# A nanobody against a Vibrio antitoxin domain protein

The target is an antitoxin Xre/MbcA/ParS-like toxin-binding domain-containing protein from Vibrio.

Target sequence: MNITERITSILKIWGASPQQIQNVVDSGNLELQREHISGIEECLQMLYPDSSRKVSFLKQPSKSVFFEGKKPIDVICSGDEAMLSEAHYIIRSMLCV

Starting nanobody, numbered sequentially along the chain: EVQLVESGGGLVQAGGSLGLSCSASGLTVSDYWLGWYRQAPGKQREFVARIYLSGALSYADTVKGRFTISRDNAKNTVYLQMNSLKPEDTAVYYCSSRGMDGAEYWGQGTLVTVSS

The predicted pose of the binder on its target:
Amino acid sequence: MNITERITSILKIWGASPQQIQNVVDSGNLELQREHISGIEECLQMLYPDSSRKVSFLKQPSKSVFFEGKKPIDVICSGDEAMLSEAHYIIRSMLCV
Amino acid sequence: EVQLVESGGGLVQAGGSLGLSCSASGLTVSDYWLGWYRQAPGKQREFVARIYLSGALSYADTVKGRFTISRDNAKNTVYLQMNSLKPEDTAVYYCSSRGMDGAEYWGQGTLVTVSS
Repeated sequence: MNITERITSILKIWGASPQQIQNVVDSGNLELQREHISGIEECLQMLYPDSSRKVSFLKQPSKSVFFEGKKPIDVICSGDEAMLSEAHYIIRSMLCV
Repeated sequence: EVQLVESGGGLVQAGGSLGLSCSASGLTVSDYWLGWYRQAPGKQREFVARIYLSGALSYADTVKGRFTISRDNAKNTVYLQMNSLKPEDTAVYYCSSRGMDGAEYWGQGTLVTVSS
């Protein structure tokens, strides 16, 4: 499976919109996107073994300092590399509680 | 007590370079989102640069390619290297920090004047 297919597969599991998938695929640094998106999915599987709770986390507004009331999926799929990298870091840190 | 202290401001000719430092005490810089903002006379304070916890960097479009933010965790210090300075870069530059608990700290600012 090529990089685009791997990214798209995960984003569809998350319930990303077609526009969000397009934003990620068109970002121009697909290996960076794949690295973080795959890493986020691994963390989310550990945090939320139930797929419905995982998708709920991604699609409900988060009042955390980093997400500031935005849906995590909107931040992760914005195409902004710095926000993606930081979202990955924040989500991974949730495993350390 | 948390303190952020900026230094390195001054007068510089257009096209020149200037390095700003922000020395932190009472917090560990690697635990915070760190940034630089600036405020020109009569204008609102604007974002310049930020370092995230992941080490990711973000810049305002107006400074991208000319300014570089960095940090030295051992010295508990944040830097802003400003190159190819323009008169419109004239402002008071502020160091800022924000923690995951929502705590926000600001320095007192350092004046940068870029003459034509």

All structures and changes in binding described here are computed predictions, and none has been checked by measurement.

## CDR3 and the target's V65 and I90

The first mutant carries D101->S in the binder's CDR3, where the aspartate only grazes target V65. Predicted binding is essentially unchanged, and the starting design remains the parent. Serine makes the same faint contact, which suggests that the negative charge matters little here.

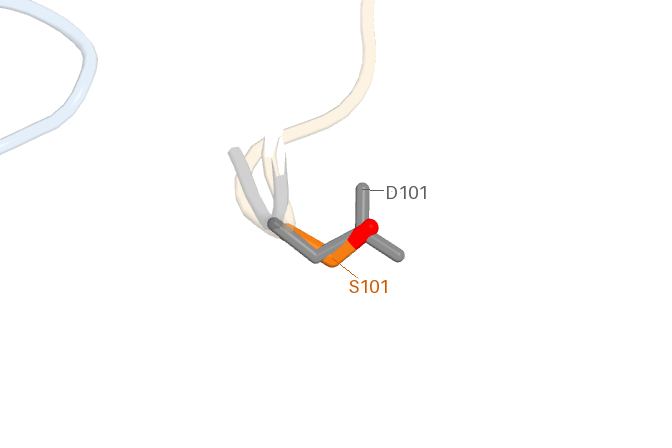
D101->S, with no target residue near enough to draw; close-ups show the old side chain in gray, the new one in orange and target residues in blue. In every panel, a dashed line is a polar contact in that particular model; the description keeps to bonds found in a majority of the models.

The neighboring swap, M100->P, replaces a methionine that rests against target I90. Predicted affinity decreases sharply. Proline loses I90 and only brushes V65, while binder S54 loses its packing against target E86. The short ring probably cannot reach the nonpolar surface that methionine covers, and it may also constrain the loop.

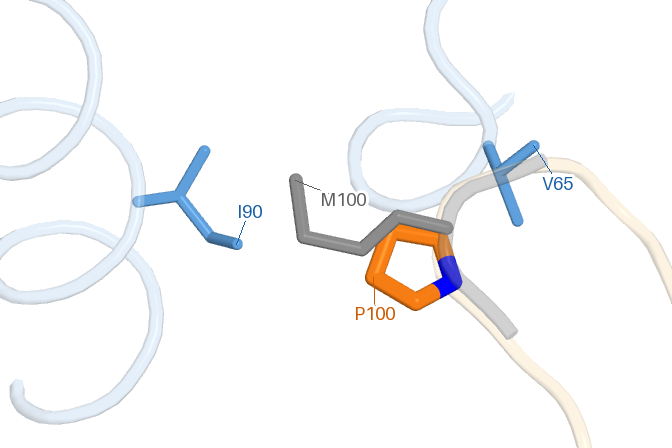
M100->P, shown with target V65 and I90.

## CDR2 and the helix around E86, with accompanying CDR3 swaps

The next mutant combines Y52->L, S54->V, G99->D and D101->S. In the parent, Y52 lies against target E86, while S54 hydrogen-bonds to target S85 and E86 and touches Y89. G99 and D101 just skim V65. The mutant is far inferior by the score, and it cannot be placed reliably on the target. Losing the ring at 52 or the hydroxyl at 54 could be responsible, but the swaps cannot be judged separately.

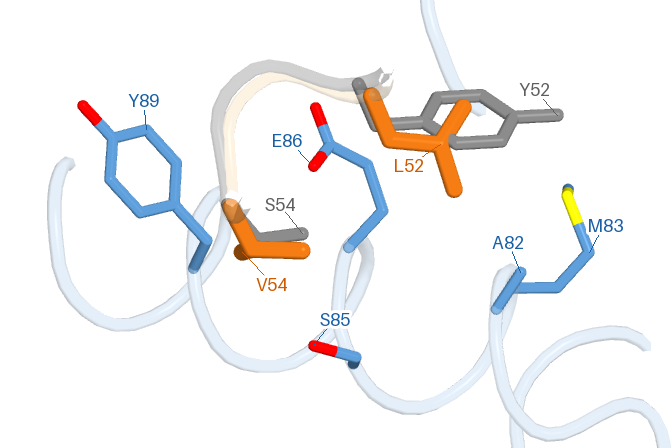
S54->V and Y52->L, overlaid on the parent's pose, with target A82, M83, S85, E86 and Y89.

Another combination is Y52->F, L53->T, S54->R and G99->N. It revisits three of those positions and adds binder L53, whose side chain meets target Y89 and whose backbone hydrogen-bonds to E86. Predicted binding is greatly reduced, and the modelled arrangement is uncertain. Arginine may be too large for the serine's site, although any of the swaps could contribute.

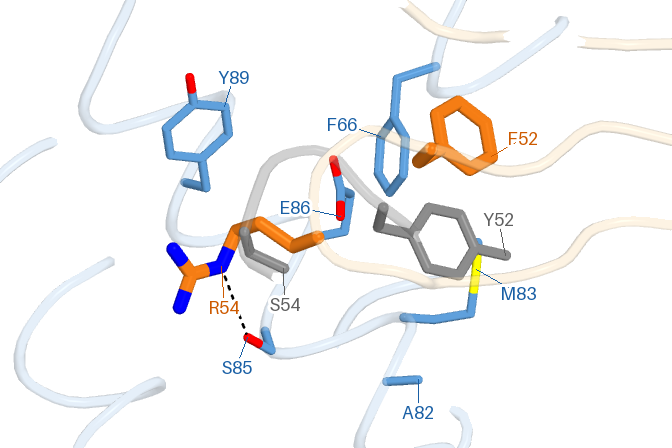
S54->R and Y52->F, shown with target F66, A82, M83, S85, E86 and Y89.

Y52->R changes only the binder tyrosine that lies against target E86. The modelled interaction gets much weaker, with no dependable binding geometry. A positive charge beside a glutamate might look attractive, but the result suggests that this site prefers a broad aromatic face to a flexible, charged chain.

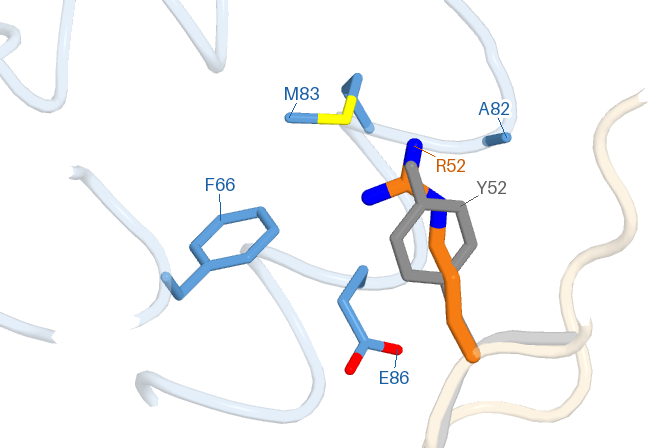
Y52->R, overlaid on the parent's pose, with target F66, A82, M83 and E86.

Y52->F now appears with R98->K, G99->S and D101->S. The parent's Y52 touches target E86, its R98 lies against V65 and forms a salt bridge with E68, and G99 and D101 sit at the fringe of V65. Predicted binding is improved, and this mutant becomes the parent, carrying all four swaps forward.

F52 contacts target A82 and M83 as well as E86. K98 keeps V65 but lacks the salt bridge, and both new serines remain marginal contacts. The wider nonpolar packing at 52 is a plausible benefit, but this mutant alone cannot assign the credit.

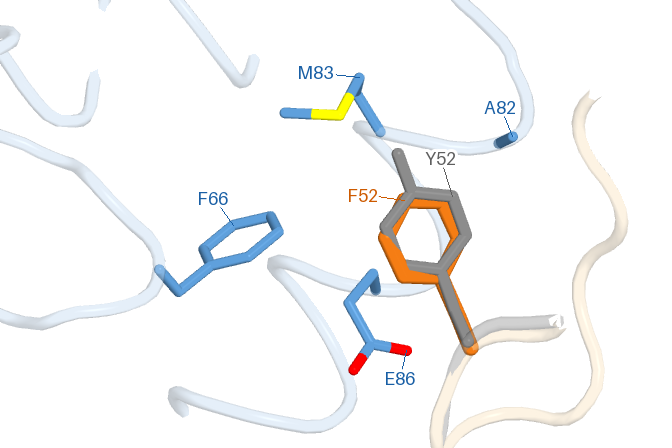
Y52->F, shown with target F66, A82, M83 and E86.

F52->D, L53->H, S54->Y and A56->Y together rebuild much of CDR2. The original residues cover target A82, M83, S85, E86 and Y89, with A56 resting on A82. This set is expected to reduce affinity severely, and no trustworthy complex emerges. Aspartate brings a negative charge near E86, and two small residues become bulky, so repulsion and crowding are both possible.

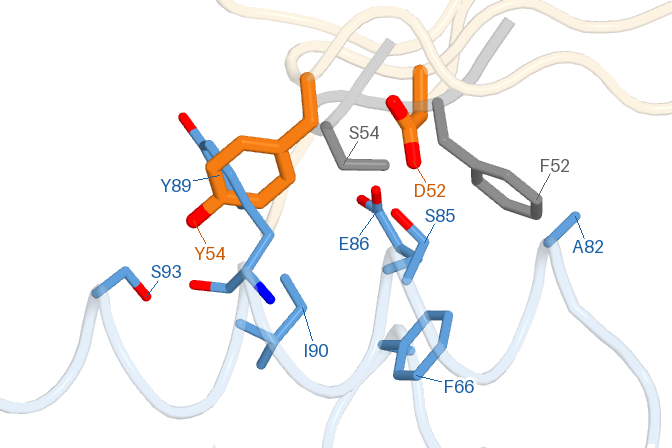
S54->Y and F52->D, overlaid on the parent's pose, with target residues including A82, S85, E86 and Y89.

S54->K alters only the binder serine that hydrogen-bonds to target S85 and E86 and touches Y89. Predicted affinity decreases steeply. Lysine keeps the backbone bond to E86 and the packing against E86 and Y89, but the side-chain hydrogen bonds disappear.

The nanobody also settles differently. Its W33 gains target I90 but gives up F66 and a hydrogen bond to E86, while its F52 trades A82 for V65 and F66. A small hydroxyl seems to fit here in a way that a long side chain cannot, even one whose charge complements E86.

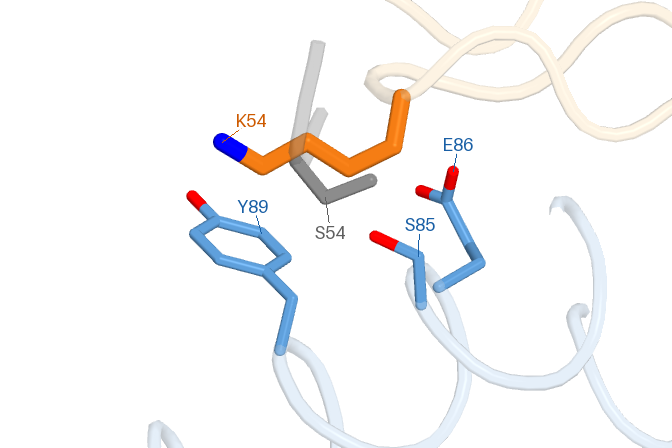
S54->K, shown with target S85, E86 and Y89.

## CDR3 and CDR2, from the V65 loop to the helix

K98->R returns arginine to the binder position where lysine touches target V65. The modelled interaction gets stronger, and this mutant becomes the parent. Arginine keeps V65 and restores the salt bridge to E68, probably because its longer reach and broad guanidinium group suit that carboxylate. The earlier combination thus appears to have gained in spite of its lysine.

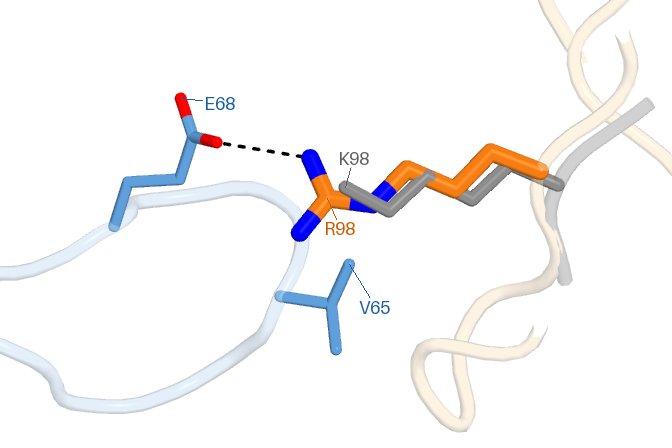
K98->R, shown with target V65 and E68.

F52->T puts a small, branched residue in place of the binder ring that touches target A82, M83 and E86. Predicted binding is strongly reduced, and the placement becomes unreliable. Threonine is presumably too short to cover this patch. Since the long arginine also fares poorly here, shape and chemistry seem to matter along with size.

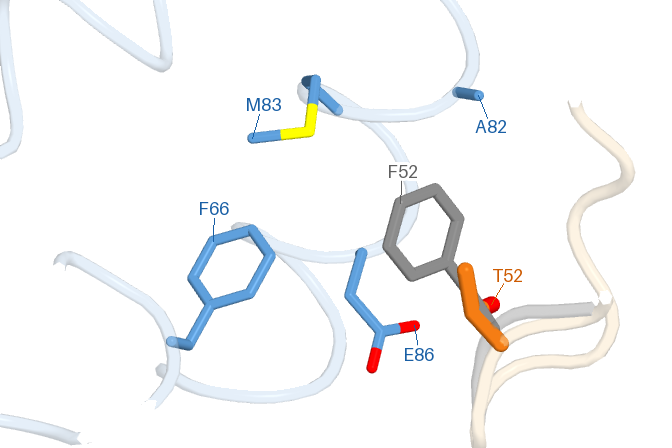
F52->T, overlaid on the parent's pose, with target F66, A82, M83 and E86.

L53->F enlarges the binder leucine that meets target Y89 and bonds to E86 through its backbone. By the score, the mutant is much inferior to the parent. Phenylalanine retains both interactions and adds packing against E86 and I90, so the contacts do not explain the loss. Touching more of the target does not guarantee a better prediction.

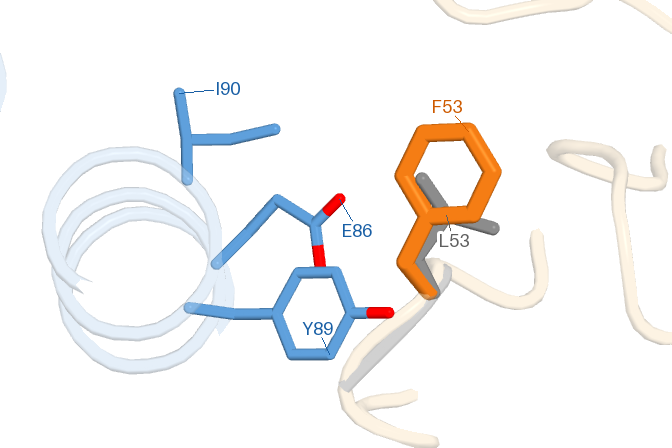
L53->F, shown with target E86, Y89 and I90.

S101->G removes a binder side chain that only brushes target V65. Predicted affinity decreases substantially. Glycine has no persistent contact with the target, and the binder moves to a different position. Aspartate and serine perform alike at this site, so the likely cause is glycine's extra backbone freedom, which could unsettle CDR3.

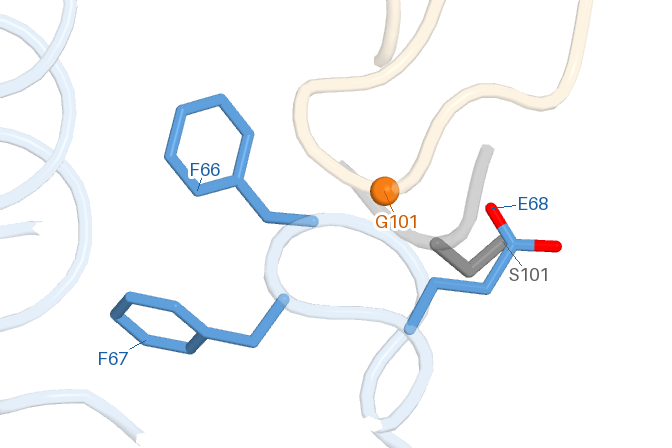
S101->G, with the parent overlaid on the mutant's pose, shown with target F66, F67 and E68.

R98->Y replaces the binder arginine that lies along target V65 and pairs with E68. The modelled interaction gets far weaker, and the binding mode is left in doubt. Tyrosine offers nonpolar surface but cannot form a salt bridge. Lysine's result also points to the value of that bridge, and the rigid ring may fit poorly besides.

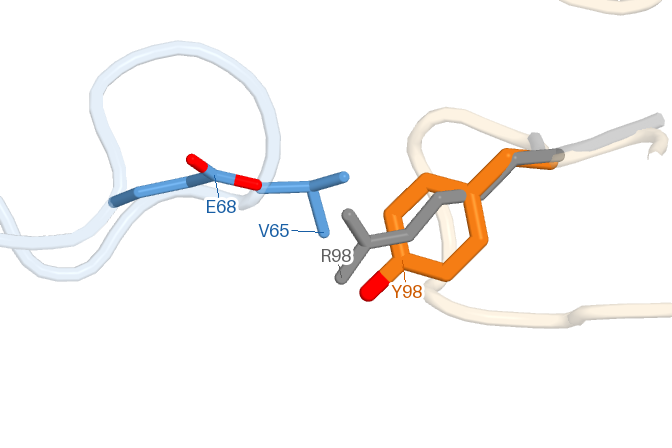
R98->Y, shown with target V65 and E68.

G102->M adds a long side chain where the binder's glycine makes only glancing contact with target V65. The swap is expected to reduce affinity greatly, and it yields no well-defined complex. There may be too little room for methionine, or the loop may need a backbone conformation that glycine adopts more easily.

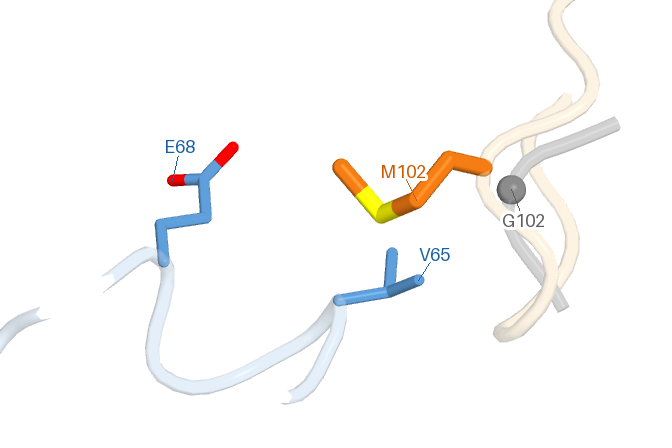
G102->M, overlaid on the parent's pose, with target V65 and E68.

S99->G restores the starting residue at another binder position on the edge of target V65. Predicted binding is reduced, though less drastically than with G102->M, and the parent keeps its serine. Both residues make the same faint contact, so serine may help by steadying the loop. This reversal suggests that G99->S supplies some of the earlier combination's gain.

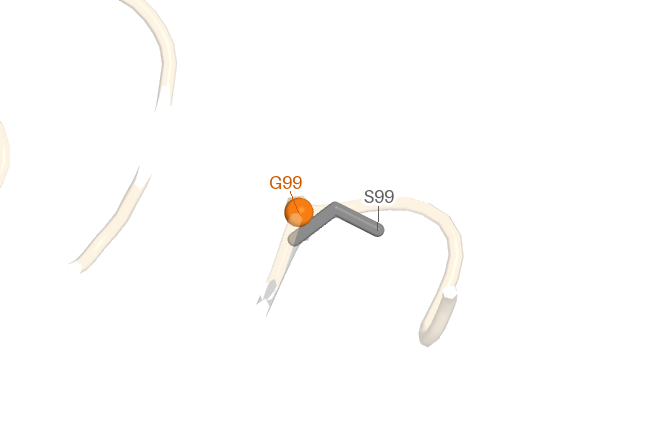
S99->G, with no target residue near enough to draw.

F52->W enlarges the binder ring that sits against target A82, M83 and E86. Predicted affinity increases, and the tryptophan mutant becomes the parent. W52 keeps M83 and E86 and exchanges A82 for F66. The larger indole probably bridges the target's helix and loop more effectively, extending the preference for aromatic residues at this position.

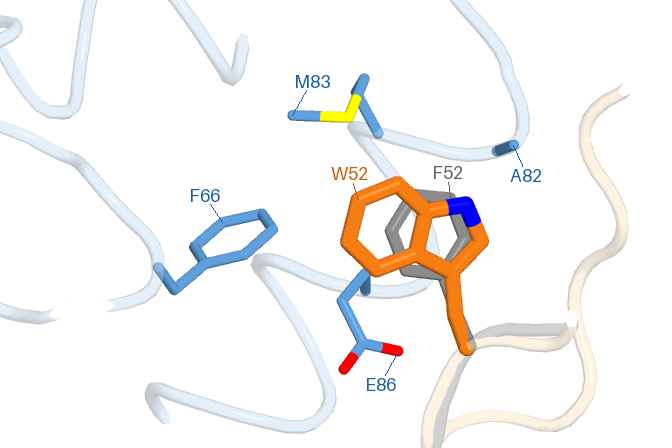
F52->W, shown with target F66, A82, M83 and E86.

## CDR1 between the target's loop and helix

W33->Y changes the CDR1 tryptophan that lies against target V65 and F66 and hydrogen-bonds to E86. Predicted binding is reduced by a wide margin. Tyrosine holds on to V65 alone. An aromatic ring is apparently not enough here, since the indole supplies both a wide surface and an NH group positioned for the glutamate.

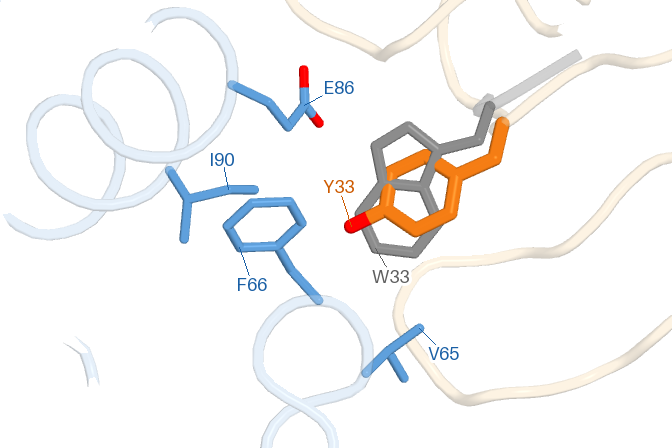
W33->Y, shown with target V65, F66, E86 and I90.

W33->N puts a small amide in place of the same binder tryptophan, with its contacts to target V65, F66 and E86. The modelled interaction gets much weaker, and no credible placement is found. Asparagine can donate a hydrogen bond, but it probably lacks the reach and surface to span the site.

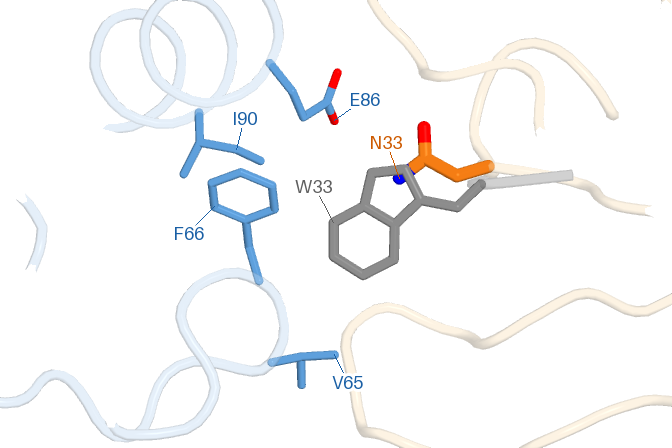
W33->N, overlaid on the parent's pose, with target V65, F66, E86 and I90.

## What the target asks of a binder

The best design overall is the parent produced by F52->W. It differs from the start by Y52->W, G99->S and D101->S, is far superior by the score, and has a confidently predicted interface.

Final sequence: EVQLVESGGGLVQAGGSLGLSCSASGLTVSDYWLGWYRQAPGKQREFVARIWLSGALSYADTVKGRFTISRDNAKNTVYLQMNSLKPEDTAVYYCSSRSMSGAEYWGQGTLVTVSS

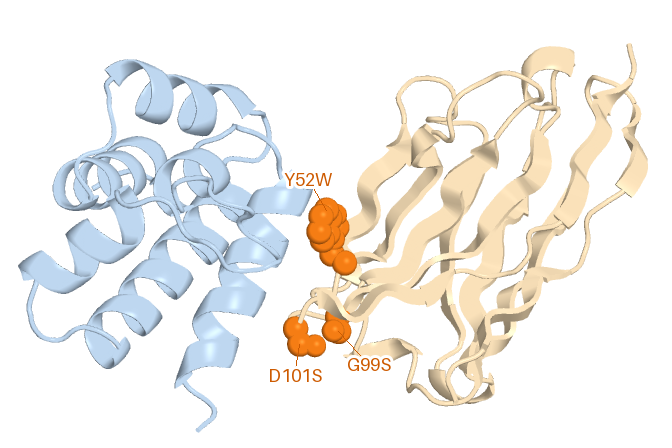
The final complex, with the target in pale blue, the binder in pale orange and the side chains that differ from the start as orange spheres.

The predictions favor a binder that surrounds target E86 with hydrogen bonds and covers the nonpolar surface beside it. Binder W33 does both, bonding to E86 while lying against V65 and F66. Position 52 needs an aromatic ring, preferably tryptophan, to cover target F66, M83 and E86. Position 54 favors a small serine that bonds to S85 and E86. Beside it, leucine at 53 meets Y89 and bonds to E86 through its backbone. Binder A56 touches A82, though it is never varied alone.

In CDR3, the predictions favor arginine at 98 for target V65 and E68, and methionine at 100 for I90. Residues that hardly reach the target also matter: serine is preferred at 99, serine or aspartate is acceptable at 101, and glycine is best kept at 102.

The changes to avoid, by these predictions, are smaller residues at 33, nonaromatic residues at 52, phenylalanine at 53, lysine or tyrosine at 98, proline at 100, glycine at 99 or 101, and methionine at 102. Adding positive charge near target E86, as arginine at 52 or lysine at 54, is also disfavored, which suggests that this glutamate is better served by well-placed hydrogen bonds and close packing.